Interviewer: The target is a bacterial Fido domain-containing protein: MGKIEKPNLPGQTPLDDISGLIPKNIVTQEQLNVAEFANINKAMLKYFTKKLTLKTAPLKYEWLMKLHHEMLGEVWRWAGKPRKTEKSVGVKPYLIGQEIHRFEKDLEEWENGKMPIVEIAARIHHRLVQIHPFENGNGRWARIVTNIYLRKKGFELILWPEEQMFVANEFREKYISALKAADLHDYQPLIELHHQFVKTN

The starting design is a 73-residue minibinder: MTESELRTAVRAVVIAYMMQFGEPAMGDPDLALETLVEAFPEFFAPVVKKSGLSPRAFAERVKREMRRVVESR

Co-folded model of the target and the binder:
Amino acid sequence: MGKIEKPNLPGQTPLDDISGLIPKNIVTQEQLNVAEFANINKAMLKYFTKKLTLKTAPLKYEWLMKLHHEMLGEVWRWAGKPRKTEKSVGVKPYLIGQEIHRFEKDLEEWENGKMPIVEIAARIHHRLVQIHPFENGNGRWARIVTNIYLRKKGFELILWPEEQMFVANEFREKYISALKAADLHDYQPLIELHHQFVKTN
Amino acid sequence: MTESELRTAVRAVVIAYMMQFGEPAMGDPDLALETLVEAFPEFFAPVVKKSGLSPRAFAERVKREMRRVVESR
């Protein structure tokens, strides 16, 4: 009997529930991380190597689901599909579609109202994390959506300190606190974090 | 591919790496990168071809970006 390996980083998909796993040859957490890297890298390069494509990321329901599938669909059967499971974070499963529709309308209003682009990016980041539509990979997905949006608007990609986001430290505390403030409609701490990392990068 | 587009593609590779493996604080960035490019040629070949760089030159661009990120932390 083999042990179930724990993820090395908090953002990694744990290899403790393999019911949705597609490749049959993955038996270690390291093999899973490599397979996910290959799939995610392929998805990112699709969006970040096109020179001047007028294809837009519309940030609407169908495309949002499609991106998650592009990121993880070679590895996980649940990729790109709204979860049917209730989780300790995120909205009730039956509200996922409604909450994404509300996000779409709010994004349209933010852009029409000429909200600064980095502020919009912070709100995208928060809302997608808050809705939490998928079985797993929601954080990585939300950050990639946000970077696609930023690049579409002419900004450089944000490279988040991935290890620090999920291990107990001062940055993680600030990040979680910023998300909680945004839950209560105070976006300024999260906006500041985005400005800090746009500048740092 | 313009230089700006190449920088973005290189940065995208670094981001994907950091998401899955973290910063290379415990390993040699040069060794980790060689493993990535050599282990997954099917995922890098299209961007390498589009860049106009050899695979080795593309890998060197990714290594420089990784070092820059590690050193700026």

Where do they meet?

Designer: The binder's first helix lies across a largely hydrophobic target surface, between the helix bearing Phe37, Met44 and Phe48 and the loop bearing Leu157 and Leu159. Every structure and binding outcome here is a computational prediction, not an assay result. Each round is compared with the baseline, the best design so far.

Interviewer: Would V14I with R68G give a firmer hold?

Designer: No, the predicted hold is about the same. Isoleucine, like valine, rests against target Leu159, and position 68 makes no lasting contact either way. The baseline stays.

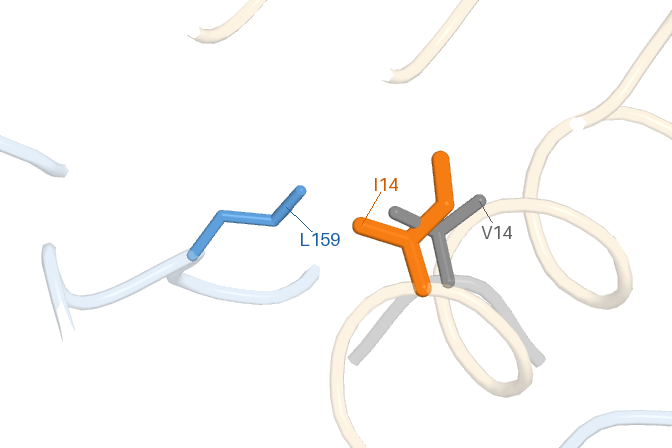
V14I beside target Leu159, with the old side chain gray, the new one orange and target residues blue. Here and below, any dashes link polar atoms that lie close in one sampled model; some don't hold up in repeat predictions, and the text doesn't count them.

Interviewer: What is expected of S4K with E65L?

Designer: Likely improved binding, so both carry forward. Position 4 goes from grazing target Arg151 to grazing Gly154, while 65 stays off the interface. Binder Phe43 gains contacts with target Phe37 and Asn41, but neither edit can be singled out.

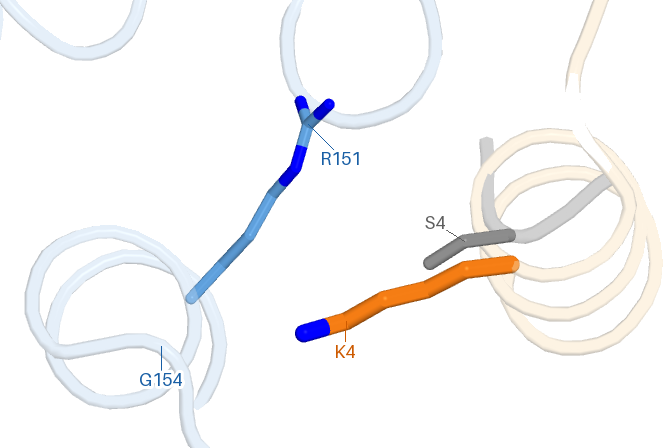
S4K with target Arg151 and Gly154.

Interviewer: Does binding get worse or better with F21G?

Designer: Worse, most likely. The ring in helix 1 covers target Asn33, Val34 and Phe37. Glycine leaves nothing to pack there, and binder Tyr17 reaching target Phe37 apparently cannot compensate.

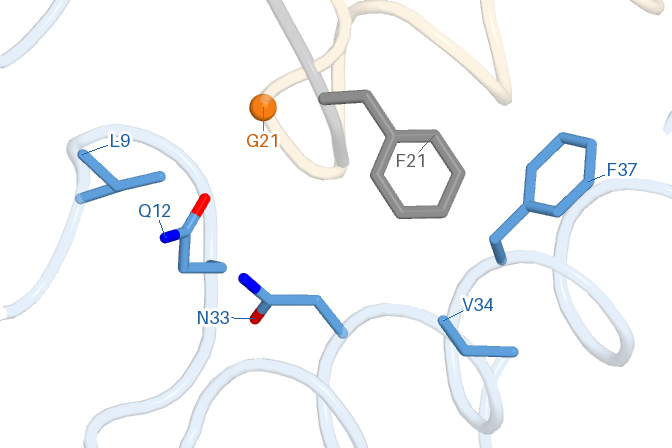
F21G with target Asn33, Val34 and Phe37.

Interviewer: Would R11F with A12E hold more firmly?

Designer: No, far less firmly by prediction, with no reliable placement on the target. In the baseline, binder Arg11 pairs with target Glu156, and Ala12 nestles against target Met44 and Phe48. Losing the salt bridge or burying a charge could each be responsible.

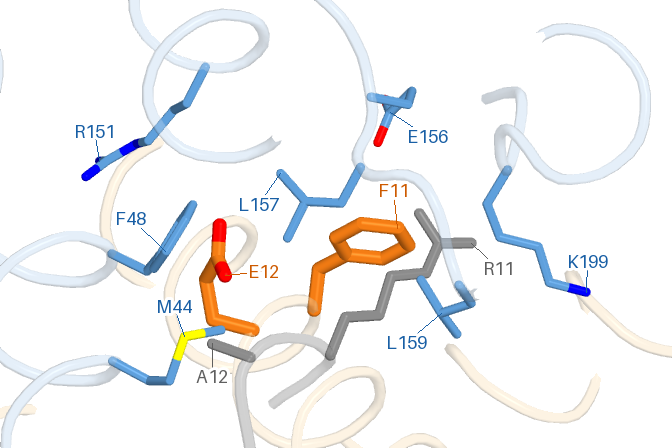
R11F and A12E laid onto the baseline pose, with target Met44, Phe48 and Glu156.

Interviewer: How should I15M with A16P compare?

Designer: Likely much impaired, and the binder finds no convincing position. Its Ile15 sits against target Met44, Leu157 and Leu159, and its Ala16 against Phe37 and Asn41. Proline could disrupt helix 1, though methionine may share the blame.

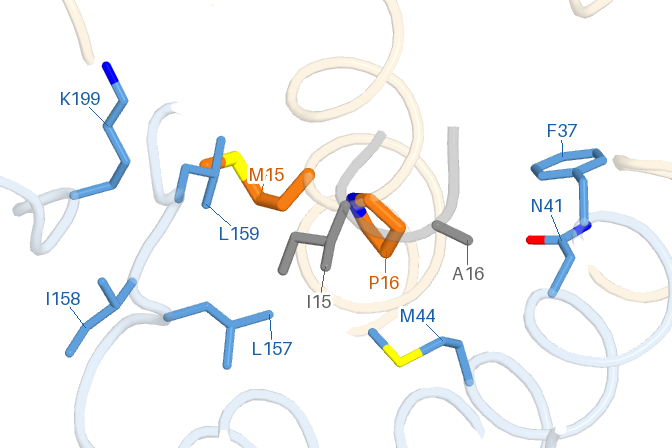
I15M and A16P laid onto the baseline pose, with target Phe37, Asn41, Met44 and Leu159.

Interviewer: Worse or better with S72L and R73N?

Designer: Much worse, most likely. Position 72 is free of the target either way, and asparagine removes a positive charge near target Lys199, which ought to help. Binder Ile15 loses target Leu157, but the contacts hardly explain such a drop.

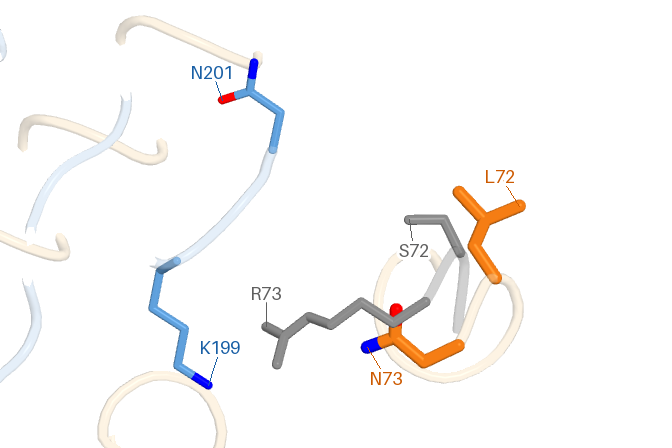
S72L and R73N with target Lys199 and Asn201.

Interviewer: Would I15Q strengthen the hold?

Designer: No, it is predicted to weaken it. Glutamine keeps target Met44 and Leu159 and hydrogen-bonds to Glu162 and the Trp160 backbone, but loses Leu157. Those bonds probably do not repay putting a polar group in hydrophobic surroundings.

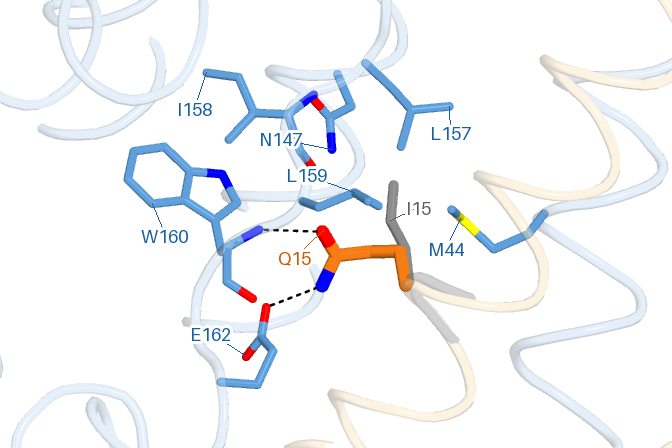
I15Q with target Met44, Leu157, Leu159, Trp160 and Glu162.

Interviewer: What is the expected outcome of P46E?

Designer: Likely improved, and it joins the baseline. Both side chains touch target Leu45, but the binder shifts, letting its Lys4 hydrogen-bond to the target's Gly154 backbone. Replacing proline may relax helix 4 and allow that seating.

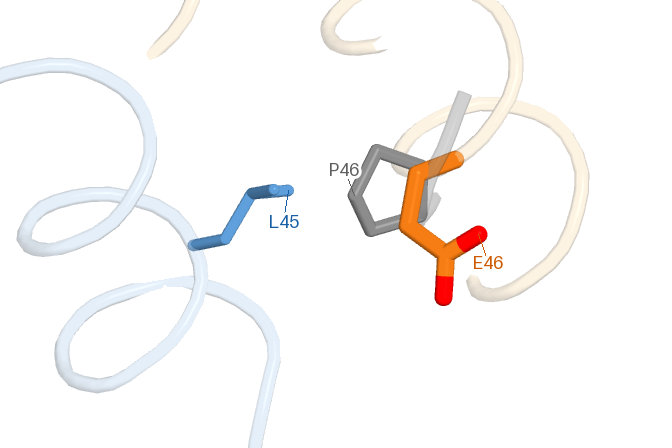
P46E beside target Leu45.

Interviewer: Does binding get worse or better with E23D and A39F?

Designer: Far worse, most likely. Binder Glu23 has a backbone hydrogen bond to target Glu163, which aspartate only brushes. Position 39 loses its faint contact with target Lys6. The pose moves, breaking binder Arg7's salt bridge to target Glu156, and either edit could be the cause.

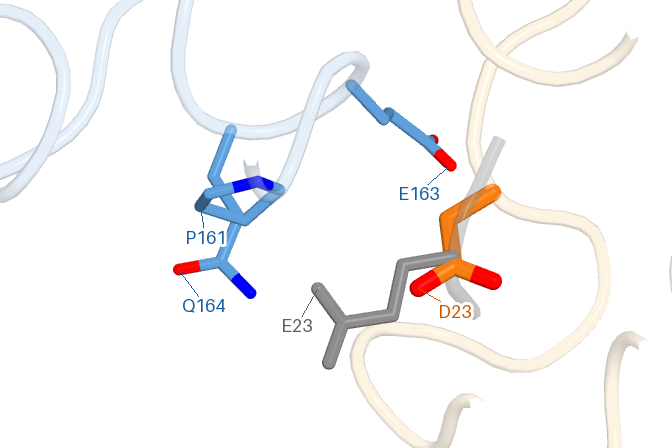
E23D with target Pro161, Glu163 and Gln164.

Interviewer: Would I15Q hold more firmly on this baseline?

Designer: No, the model has it holding far less firmly. Glutamine again trades target Leu157 for hydrogen bonds to Trp160 and Glu162, reinforcing the inference that this spot prefers a hydrophobic side chain.

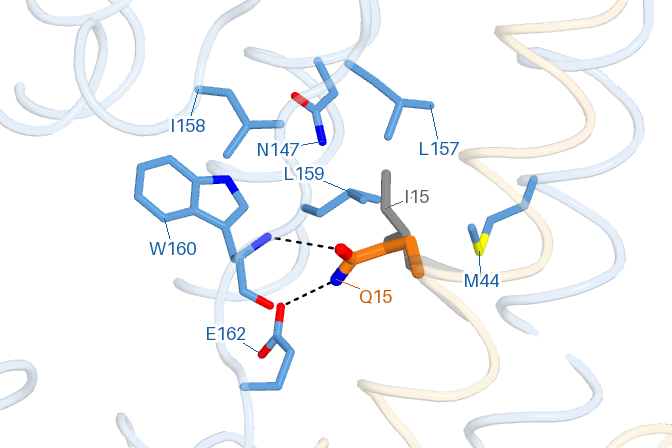
I15Q with target Leu157, Trp160 and Glu162.

Interviewer: What do you expect from R7H with R73Q?

Designer: Likely comparable binding, so neither is kept. Histidine replaces the salt bridge to target Glu156 with a hydrogen bond and packing, perhaps a fair exchange. Position 73 goes from no stable contact to skimming target Gln164.

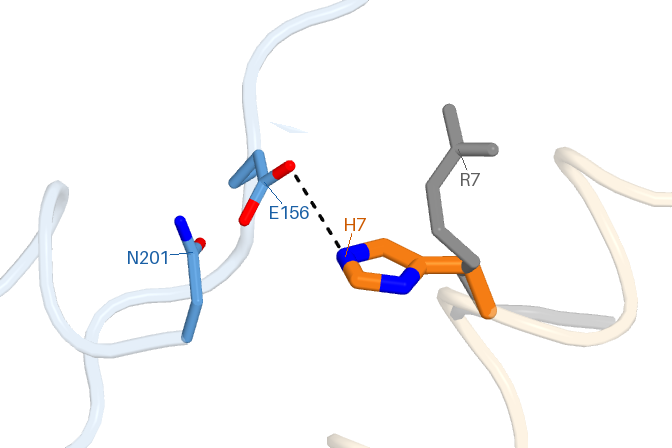
R7H with target Glu156 and Asn201.

Interviewer: Worse or better with A12D and P24Y?

Designer: Much worse, most likely, with no trustworthy pose. In the baseline, binder Ala12 touches target Phe48, and Pro24 touches target Glu163. An acid at 12 again accompanies a collapse, suggesting a poor fit against that ring, but it is never tried alone.

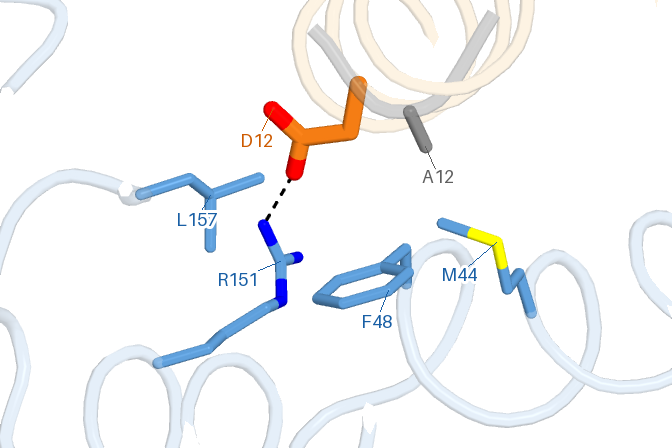
A12D with target Met44, Phe48, Arg151 and Leu157.

Interviewer: Would M1I give a firmer hold?

Designer: No, a much looser one is predicted. The terminal methionine leans on target Thr49, and the shorter, branched isoleucine does not. The binder also shifts and loses its links to target Gly154 and Glu156, so the cost may be largely indirect.

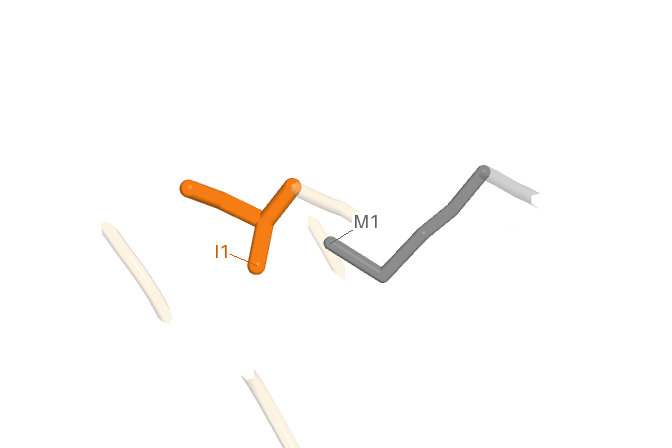
M1I, with the old binder laid onto the new pose and no target residue close enough to draw.

Interviewer: How should M18Q with E23S compare?

Designer: Likely far weaker binding. Position 18 leaves target Leu159 for Glu162, serine at 23 loses target Glu163, and the pose shifts. Removing the like-charge pairing at 23 might help, but any benefit seems outweighed.

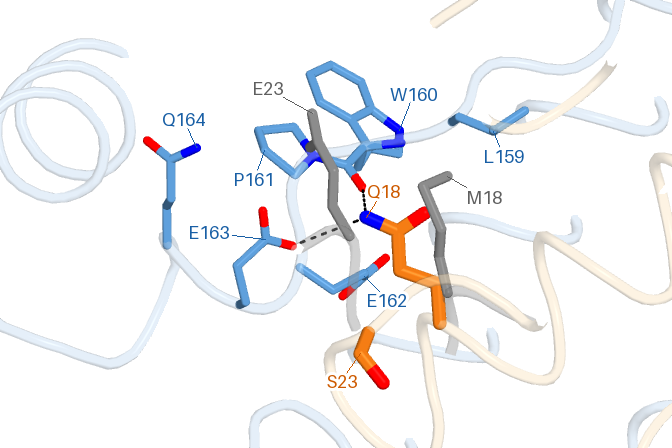
M18Q and E23S with target Leu159, Glu162 and Glu163.

Interviewer: Does binding get worse or better with E71R?

Designer: Most likely neither. This helix 5 position has no persistent target contact with either charge, and the baseline stands.

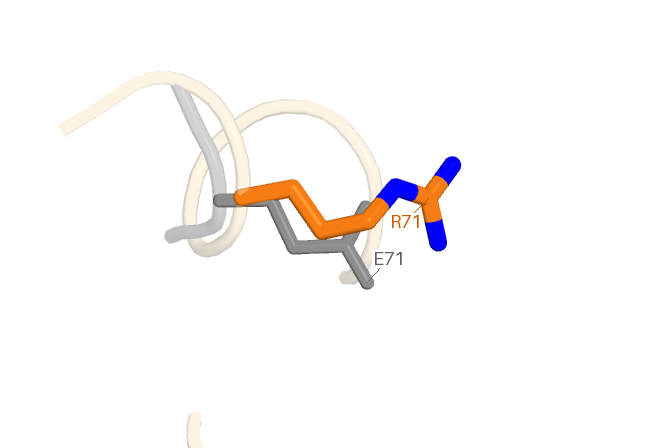
E71R, with no target residue close enough to draw.

Interviewer: Would F43M hold more firmly?

Designer: No, less firmly in the prediction. Methionine still meets target Asn41 and Leu45, but neighbouring binder Glu46 loses Leu45. A flexible chain may brace helix 4 less well than a ring.

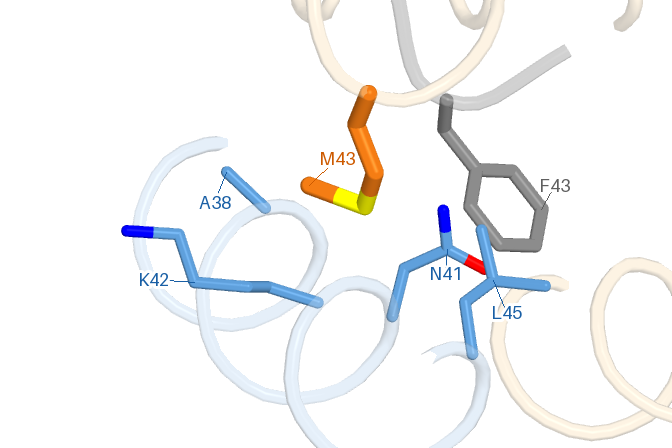
F43M with target Asn41 and Leu45.

Interviewer: And the expected outcome of F43T?

Designer: Likely impaired. Threonine keeps target Asn41 and touches Lys42 in place of Leu45, and the pose moves. Both replacements suggest that aromatic bulk matters here.

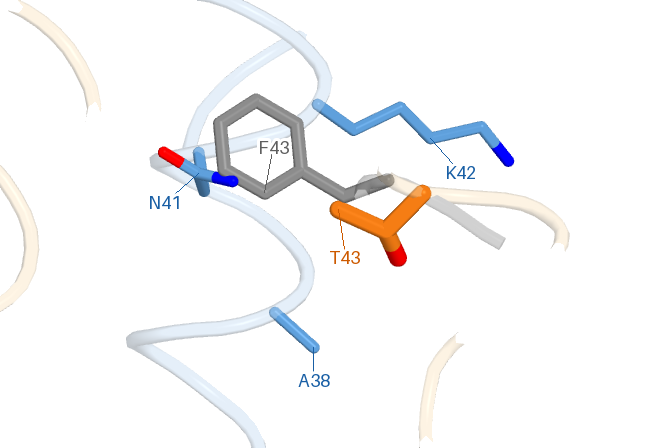
F43T with target Ala38, Asn41 and Lys42, the old binder laid onto the new pose.

Interviewer: Worse or better with K50N and E71R?

Designer: Better, most likely, and both are kept. Binder Lys50 lies against target Thr49 and the target's own Lys50. Asparagine hydrogen-bonds to that threonine and may relieve repulsion, while binder Arg71 now reaches target Asn201. Since E71R alone changes little, the gain points to K50N or the combination.

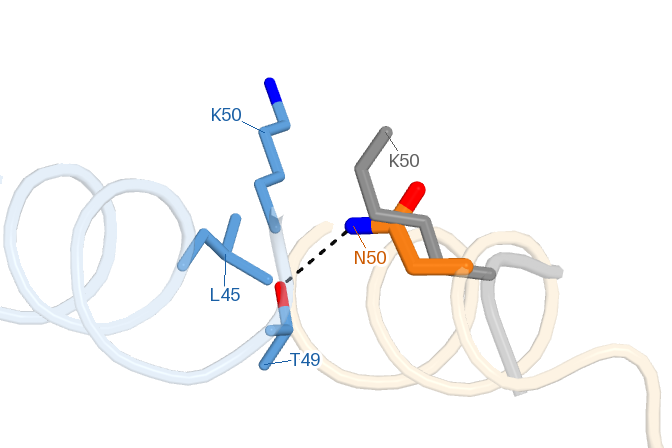
K50N with target Leu45, Thr49 and Lys50.

Interviewer: Which design is best overall?

Designer: This one, carrying S4K, E65L, P46E, K50N and E71R: MTEKELRTAVRAVVIAYMMQFGEPAMGDPDLALETLVEAFPEFFAEVVKNSGLSPRAFAERVKRLMRRVVRSR

It is predicted to bind far better than the start, with a confidently modelled interface.

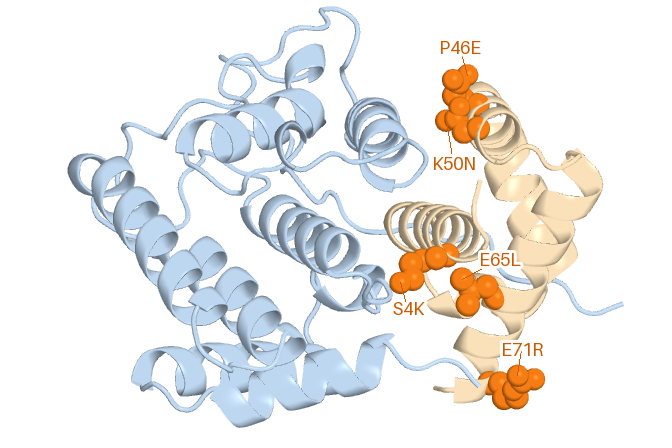
The final complex, target pale blue and binder pale orange, with side chains that differ from the start as orange spheres.

Interviewer: What does this target want from a binder?

Designer: The predictions favor a hydrophobic face on helix 1: isoleucine at 15 against target Met44, Leu157 and Leu159, with small Ala12 against Phe48 and Met18 against Leu159. They favor aromatic rings at binder positions 21 and 43, and methionine at 1 beside target Thr49.

Around that core, they favor binder Arg7 and Arg11 pairing with target Glu156, a backbone bond from binder Glu23 to target Glu163, glutamate over proline at 46, and probably neutral asparagine at 50. They disfavor glutamine at 15, even with its extra hydrogen bonds, and stripping either ring. Acids at 12, proline at 16 and changes at 23 also look risky, though that evidence comes only from paired edits.